# Exploring a minibinder's interface with a ParB-like nuclease domain

The target was a ParB-like nuclease domain-containing protein from Eubacteriales.

Target sequence: MIDKKINRKLDVSFNRKNYVLEPGDEYFPNGIFKFHITKLIEFIDKFPEKFQIVEIDVNEYHKYFCNEDMNSDYIKAADLKRPVILAEIAPDRLHHGYPSISNDYYSRGYNLIDGHHRLAKAKQEGQEHLKAYVIPMEQHIDFMYEGFDAYVEYWNSKLV

Starting minibinder: MSRAERLFEIVSRNLEILYEALQNGKISPKQFDFLFEELLDYFDFRFELAKKEDPDEELEKEFEQIRFIIIEMYEEYDQSLEADK

In silico complex, binder last:
């Protein structure tokens, strides 16, 4: 485990794409760095066998990632056939003093970066589980449109 | 422009973007809170780095003042969430 985390050090020379947002592109602003969701989805769709899919608990994830004010038309239009996206943002939060919560991927340093309305729809339909891509840092690192250099510093500062 | 002022511009702009994302329903209130924590962690990382690279009591005071302002901005946004509920 420790050797695996040491081998996960990022370098600013790491292979990356210089994506730019175009009109109509989906994105996720994760603070200092930002994901190009459209390009990430295109890559997942091209190589679906490379990405792990899990089932997540709808009730637990809804408590954390949804609220009562979400746009009802967007919820109604959401396509539950498409898995939501959980992306690893940082190594294990428990090693850095963050509290454990019922959202198990939060404790492992993951964030929901796509599918908030799909999650809300699954809750409204009474579904117990929802499919999610679980995407480690190595698989999403090429899909930032902003903040790559800052992310390299942030990620490395969290390695133990 | 000082290192502290440049970092403030970066962090404050991204906090504004997070708040806009919250208002537009792109992130949840709980995501807003933890993404702010991650943004503040980034600020603190850069502050520690600046203290080592550029030791200067006046610059350190400027960083501390800016940190307080960033927290006040977050708290103001957080209060506005409570009022909207």
């Amino acid at each position: 485990m420790i050797d695996k985390k040491i081998n996960r050090k990022l370098d600013v020379s790491f292979n990356r794409k210089n994506y730019v947002l175009e009109p109509g592109d989906e994105y996720f602003p994760n603070g200092i760095f930002k994901f190009h969701i459209t390009k990430l989805i295109e890559f997942i769709d091209k190589f679906p066998e490379k990405f792990q899919i899990v089932e997540i608990d709808v009730n637990e994830y809804h408590k954390y990632f949804c609220n009562e004010d979400m746009n009802s038309d967007y919820i109604k239009a959401a396509d539950l056939k498409r898995p939501v996206i959980l992306a690893e943002i940082a190594p294990d939060r428990l090693h850095h003093g963050y509290p454990s919560i019922s959202n198990d991927y939060y404790s492992r340093g993951y964030n929901l970066i796509d599918g908030h309305h799909r999650l809300a729809k699954a809750k409204q339909e009474g579904q117990e589980h929802l499919k999610a891509y679980v995407i480690p840092m190595e698989q999403h690192i090429d899909f930032m449109y902003e903040g790559f250099d800052a992310y390299v510093e942030y990620w490395n500062s969290k390695l133990v | 422009m000082s290192r502290a002022e440049r970092l403030f511009e970066i962090v404050s702009r991204n906090l504004e973007i997070l708040y806009e994302a919250l208002q537009n329903g792109k992130i949840s209130p709980k995501q807003f809170d933890f993404l702010f924590e991650e943004l503040l962690d980034y600020f603190d990382f850069r502050f520690e780095l600046a203290k080592k690279e550029d030791p200067d009591e006046e610059l350190e005071k400027e960083f501390e003042q800016i940190r307080f302002i960033i927290i006040e901005m977050y708290e103001e946004y957080d209060q506005s969430l409570e009022a909207d509920k």

All structures and binding effects here were predicted by computation, and none was measured experimentally.

## S28->W + Q31->K

With S28->W + Q31->K, predicted affinity fell sharply from the starting design. Binder S28 had hydrogen-bonded to the backbone of target Y64, and binder Q31 to target N111, H116 and the L112 backbone. The mutant could not be placed reliably on the target. Tryptophan may have been too bulky, and lysine cannot accept hydrogen bonds as glutamine does.

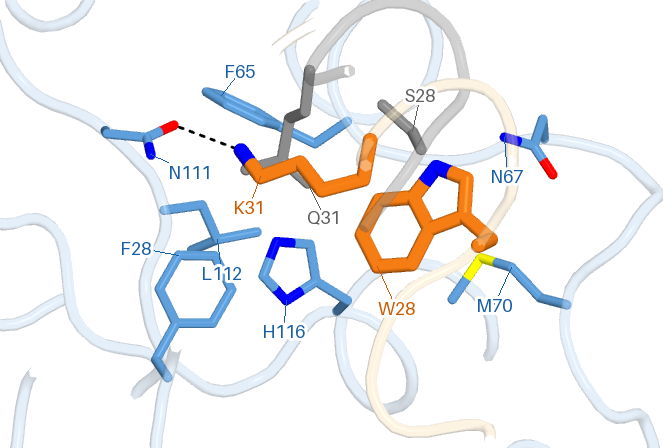
S28->W + Q31->K near target F65, N111 and H116, with old side chains in gray, new ones in orange and target residues in blue. Only one of the repeated predictions is pictured each time, with dashes for its possible hydrogen bonds; only those that persist from model to model count as bonds in the text.

## Q31->Y + E38->Y

The Q31->Y + E38->Y mutant came out far behind the start in the prediction. It replaced both the binder's hydrogen-bonding glutamine and the glutamate that had formed a salt bridge with target R93. No dependable binding mode emerged, so a poor fit for either ring remained conjecture.

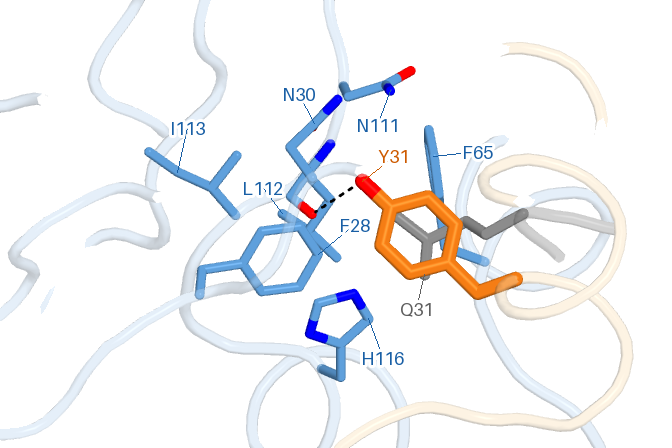
Q31->Y among target F65, N111, L112 and H116.

## I10->V + N14->H

Predicted binding was much weaker than the start's after I10->V + N14->H. Binder I10 had only grazed target I32, and valine made no lasting contact. Histidine stayed against target G31 and I32, but traded asparagine's hydrogen bond to target K34 for one to the G31 backbone. Binder K30 also lost its bond to the target K63 backbone. The K34 bond may have mattered, though these modest changes did not fully explain the drop.

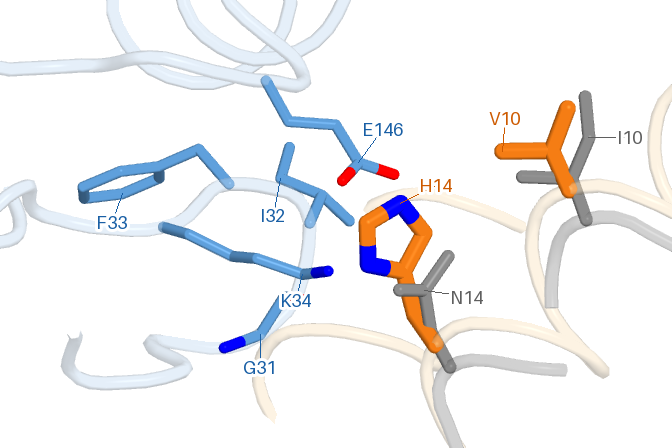
I10->V + N14->H beside target G31, I32 and K34.

## P29->D + L39->I

The modelled interface improved with P29->D + L39->I, and this mutant replaced the start as the current lead. Binder P29 had simply rested against target N67, whereas aspartate hydrogen-bonded to it through both backbone and side chain. Proline lacks a backbone NH, so replacing it plausibly suited this polar neighbor. Binder residue 39 shifted its packing from target I32 to G31, while binder L18 loosened from that glycine. Neither substitution was tested alone.

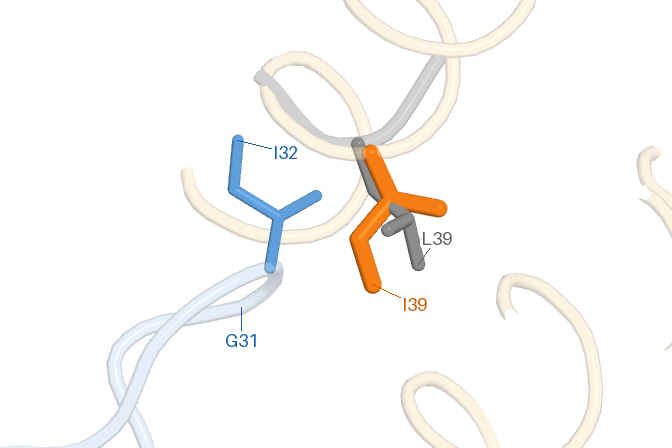
L39->I next to target G31 and I32.

## I39->M + F45->L

I39->M + F45->L was predicted to be neutral, leaving the current lead in place. Methionine reached both G31 and I32 on the target, and leucine lay against target E153 and S157 as phenylalanine had. That patch apparently did not require an aromatic ring.

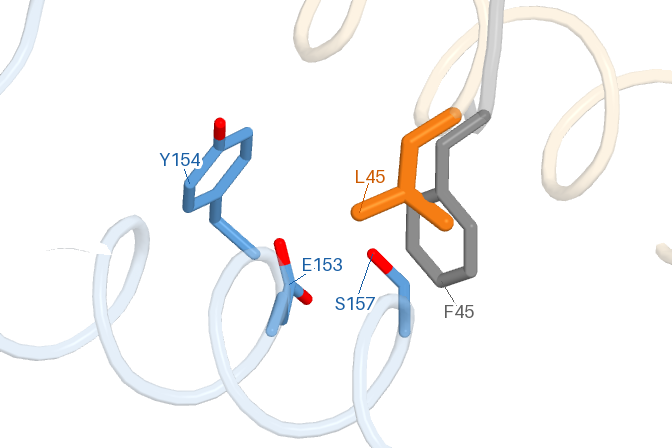
F45->L alongside target E153, Y154 and S157.

## L18->P + K26->Y

L18->P + K26->Y was predicted to be strongly deleterious. Binder L18 had only brushed the target, while binder K26 had hydrogen-bonded to the backbone of target Y27. The mutant gave no trustworthy complex to inspect. Proline could have disrupted the binder's first helix, and losing the lysine may have loosened the following loop.

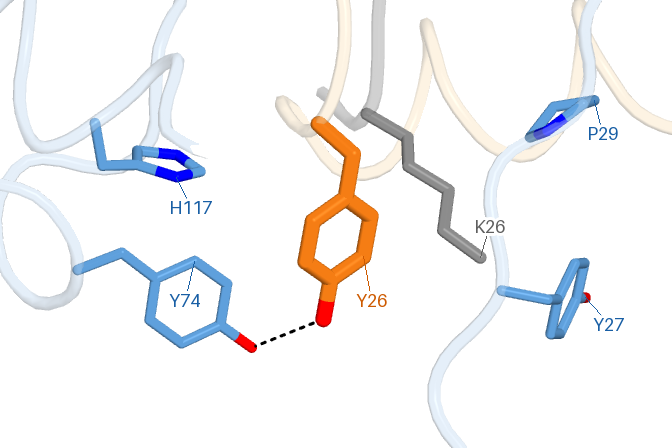
K26->Y near target Y27 and P29.

## I27->N + D29->Y

The modelled interface deteriorated badly with I27->N + D29->Y. Binder I27 had packed against target F28, but asparagine made only glancing contacts elsewhere. Tyrosine kept the backbone hydrogen bond to target N67, while its side chain bonded to target D69 instead. Binder K26 gained a bond to target H116, and binder Y42 lost one to target E153. Giving up hydrophobic packing in the loop was one plausible cost.

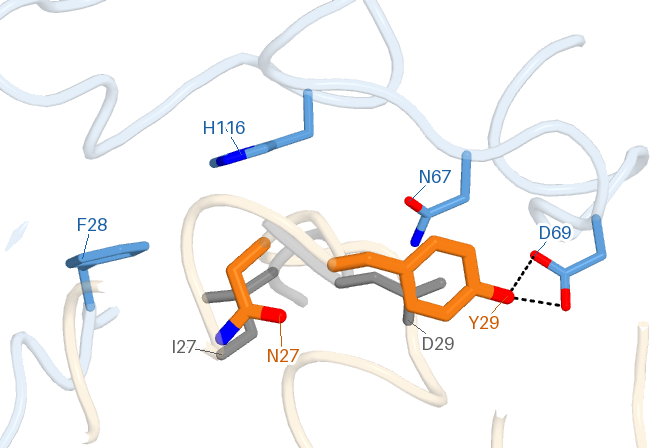
I27->N + D29->Y with target F28, N67, D69 and H116.

## K30->R + F34->M

Predicted affinity held about steady with K30->R + F34->M, and the pair was not kept. Arginine still lay against target Y64 but lacked lysine's bond to the target K63 backbone. Binder residue 34 moved from target I89, R93 and Y98 to H96, G97 and Y98, suggesting that this region accepted more than one packing arrangement.

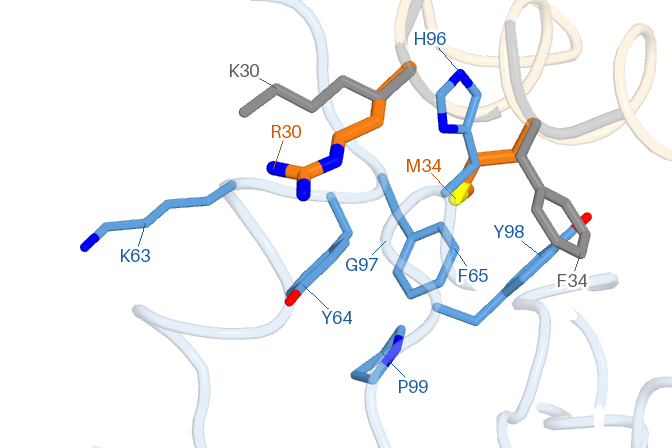
K30->R + F34->M near target K63, Y64, H96 and Y98.

## K30->R + L35->F

K30->R + L35->F came out behind the current lead in the prediction. Arginine again lacked the bond to target K63. Binder L35 had touched target N30, and phenylalanine extended to F28, G31 and N111 as well, while binder N14 lost its packing against target G31. Since arginine had appeared in a neutral mutant, crowding by the ring was a reasonable but unproven explanation.

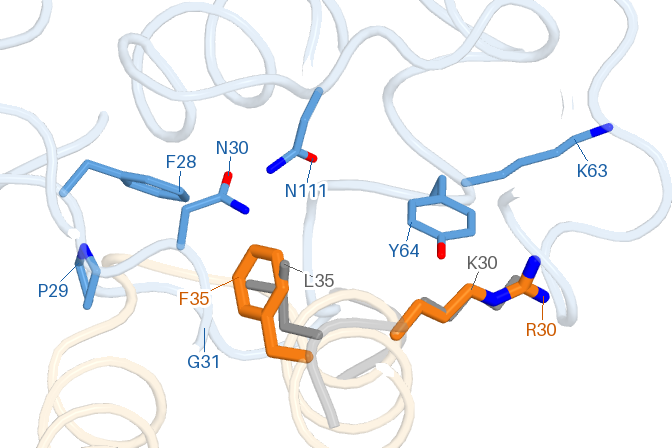
K30->R + L35->F with target F28, N30, Y64 and N111.

## L35->Q + E38->M

L35->Q + E38->M left predicted binding essentially unchanged and was not carried forward. Glutamine sat against target N30 as leucine had. In the current lead, binder E38 packed against target Y154, and methionine added target I32, F33, I89 and Y151. This broader hydrophobic contact brought no evident net benefit.

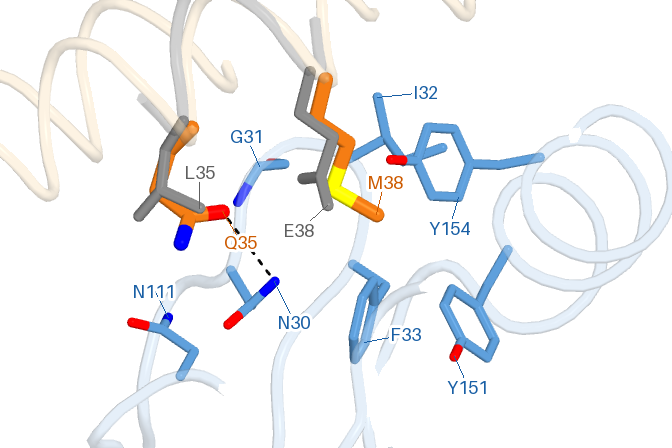
L35->Q + E38->M among target N30, I32, F33 and Y154.

## L35->Q + E38->Q

The L35->Q + E38->Q mutant ran about level with the current lead in the prediction and did not replace it. Binder Q35 now hydrogen-bonded to target N111 and the backbone of target P29 and N30, while binder Q38 also bonded to target N30. The new bonds may only have repaid the cost of stripping water from these polar groups.

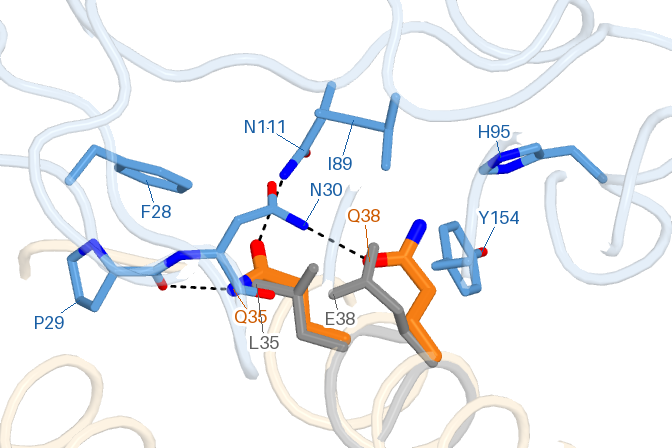
L35->Q + E38->Q beside target P29, N30, N111 and Y154.

## D29->N + F34->W

D29->N + F34->W made little difference to predicted affinity, so the current lead stayed. Asparagine preserved the hydrogen bonding to target N67, suggesting that a negative charge was not essential there. Tryptophan lay against target Y64, F65 and G97 through P99 and bonded to the H96 backbone, while binder K30 lost its bond to target K63.

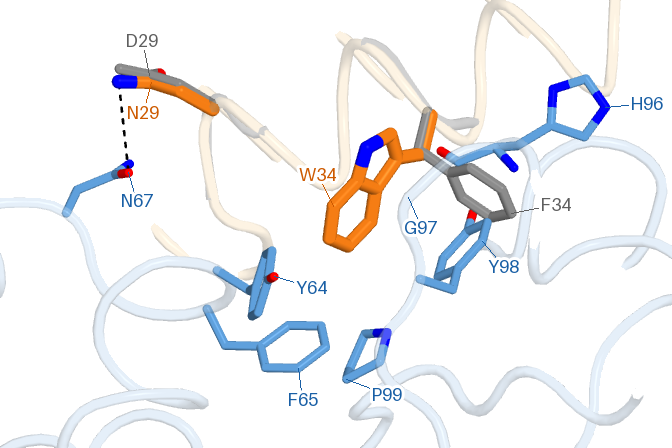
D29->N + F34->W near target Y64, N67, H96 and Y98.

## Q31->E + L35->Q

Predicted affinity fell with Q31->E + L35->Q. Glutamate kept the hydrogen bond to target H116 but lost those to target N111 and the L112 backbone. Binder Q35 bonded to the target G31 backbone. Because L35->Q had been tolerated in other pairs, the likelier cause was glutamate, which adds a charge and lacks glutamine's hydrogen-bond donor.

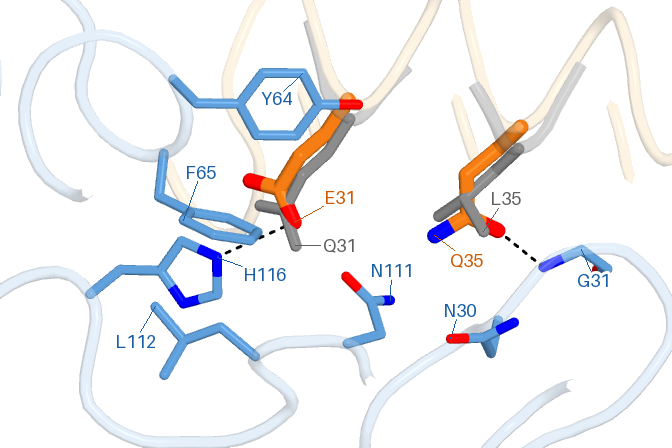
Q31->E + L35->Q among target G31, N111, L112 and H116.

## I10->Y + D41->E

Predicted binding was stronger with I10->Y + D41->E, and this mutant became the current lead. Binder I10 had made no stable contact, whereas tyrosine packed against target I32 and A150 and hydrogen-bonded to the I32 backbone. Binder E41 kept aspartate's salt bridge with target K158 and formed a hydrogen bond to target Y154. Extra reach probably helped, though the gain could not be assigned to either substitution.

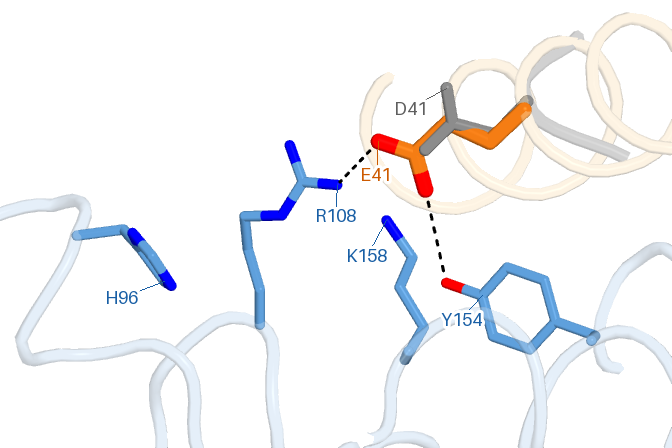
D41->E next to target Y154 and K158.

## L35->Q + E38->M, with Y10 and E41 present

On the updated lead, L35->Q + E38->M was again predicted to be neutral and was set aside. Glutamine retained the contact with target N30. Here binder E38 had hydrogen-bonded to target N30 and the I32 backbone, and methionine exchanged those bonds for added packing against target F33, I89 and Y151. The trade appeared roughly even.

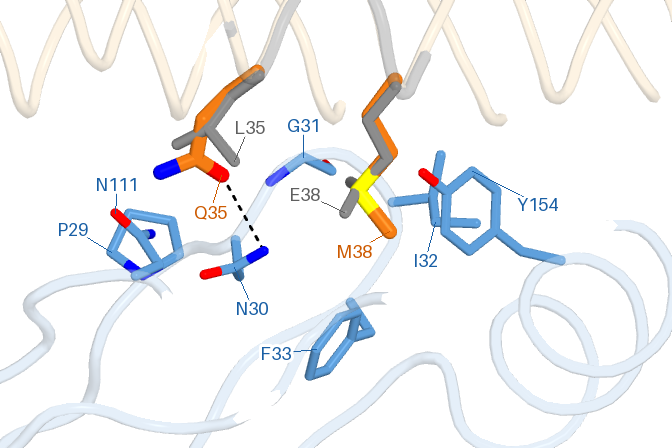
L35->Q + E38->M with target N30, I32, F33 and Y154.

## N14->Q + E38->M

The modelled interface was about as good with N14->Q + E38->M as without, and the current lead stood. Binder Q14 kept the hydrogen bond to target K34 but no longer packed against target G31. Methionine again swapped polar bonds for hydrophobic contact, while binder E41 and Y42 lost interactions with target Y154, possibly offsetting any gain.

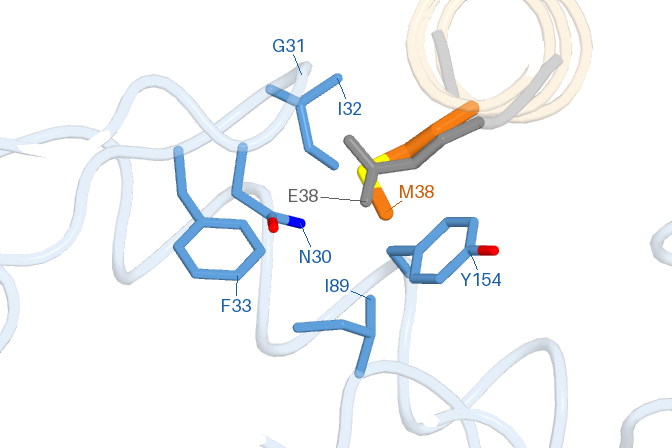
E38->M among target I32, F33, I89 and Y154.

## The resulting design

The best design overall carried I10->Y + P29->D + L39->I + D41->E. It came out ahead of the start in the prediction, with a confidently modelled interface.

Final sequence: MSRAERLFEYVSRNLEILYEALQNGKISDKQFDFLFEEILEYFDFRFELAKKEDPDEELEKEFEQIRFIIIEMYEEYDQSLEADK

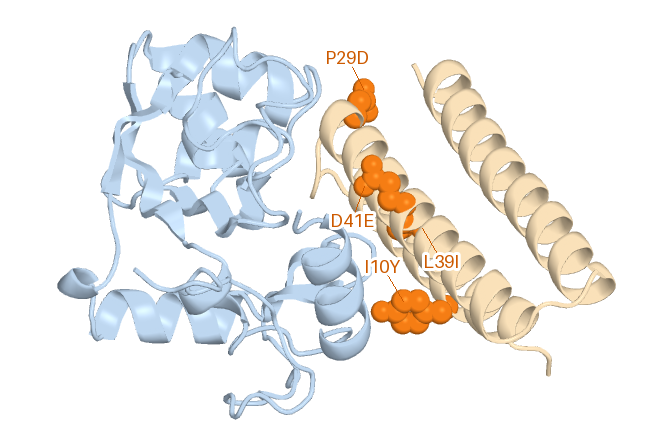
The whole final complex, with the target in pale blue, the binder in pale orange and side chains that differ from the start as orange spheres.

## What this target wants from a binder

The predictions favored precise polar contacts where the binder's loop entered its second helix. Binder Q31 bonded to target N111, L112 and H116, and every mutant that replaced it fell behind, although each carried another substitution too. Nearby, the best binder had a small serine at 28, a hydrophobic isoleucine at 27 against target F28, and an aspartate at 29 bonding to target N67, a role asparagine also filled.

Along the helices, the predictions favored side chains that reached target I32 and the helix bearing Y154. In the binder, these were tyrosines at 10 and 42, an aliphatic residue at 39 and glutamate at 41, with R46 forming a salt bridge to target E153. An amide at binder position 14 preserved the bond to target K34.

Binder positions 34, 38 and 45 tolerated several alternatives, but added contacts there did not raise predicted affinity. With the caveat that all substitutions came in pairs, the predictions argued against proline within the binder's first helix, bulky rings at 28, 31 or 35, a charge at 31, histidine at 14 and a polar residue at 27.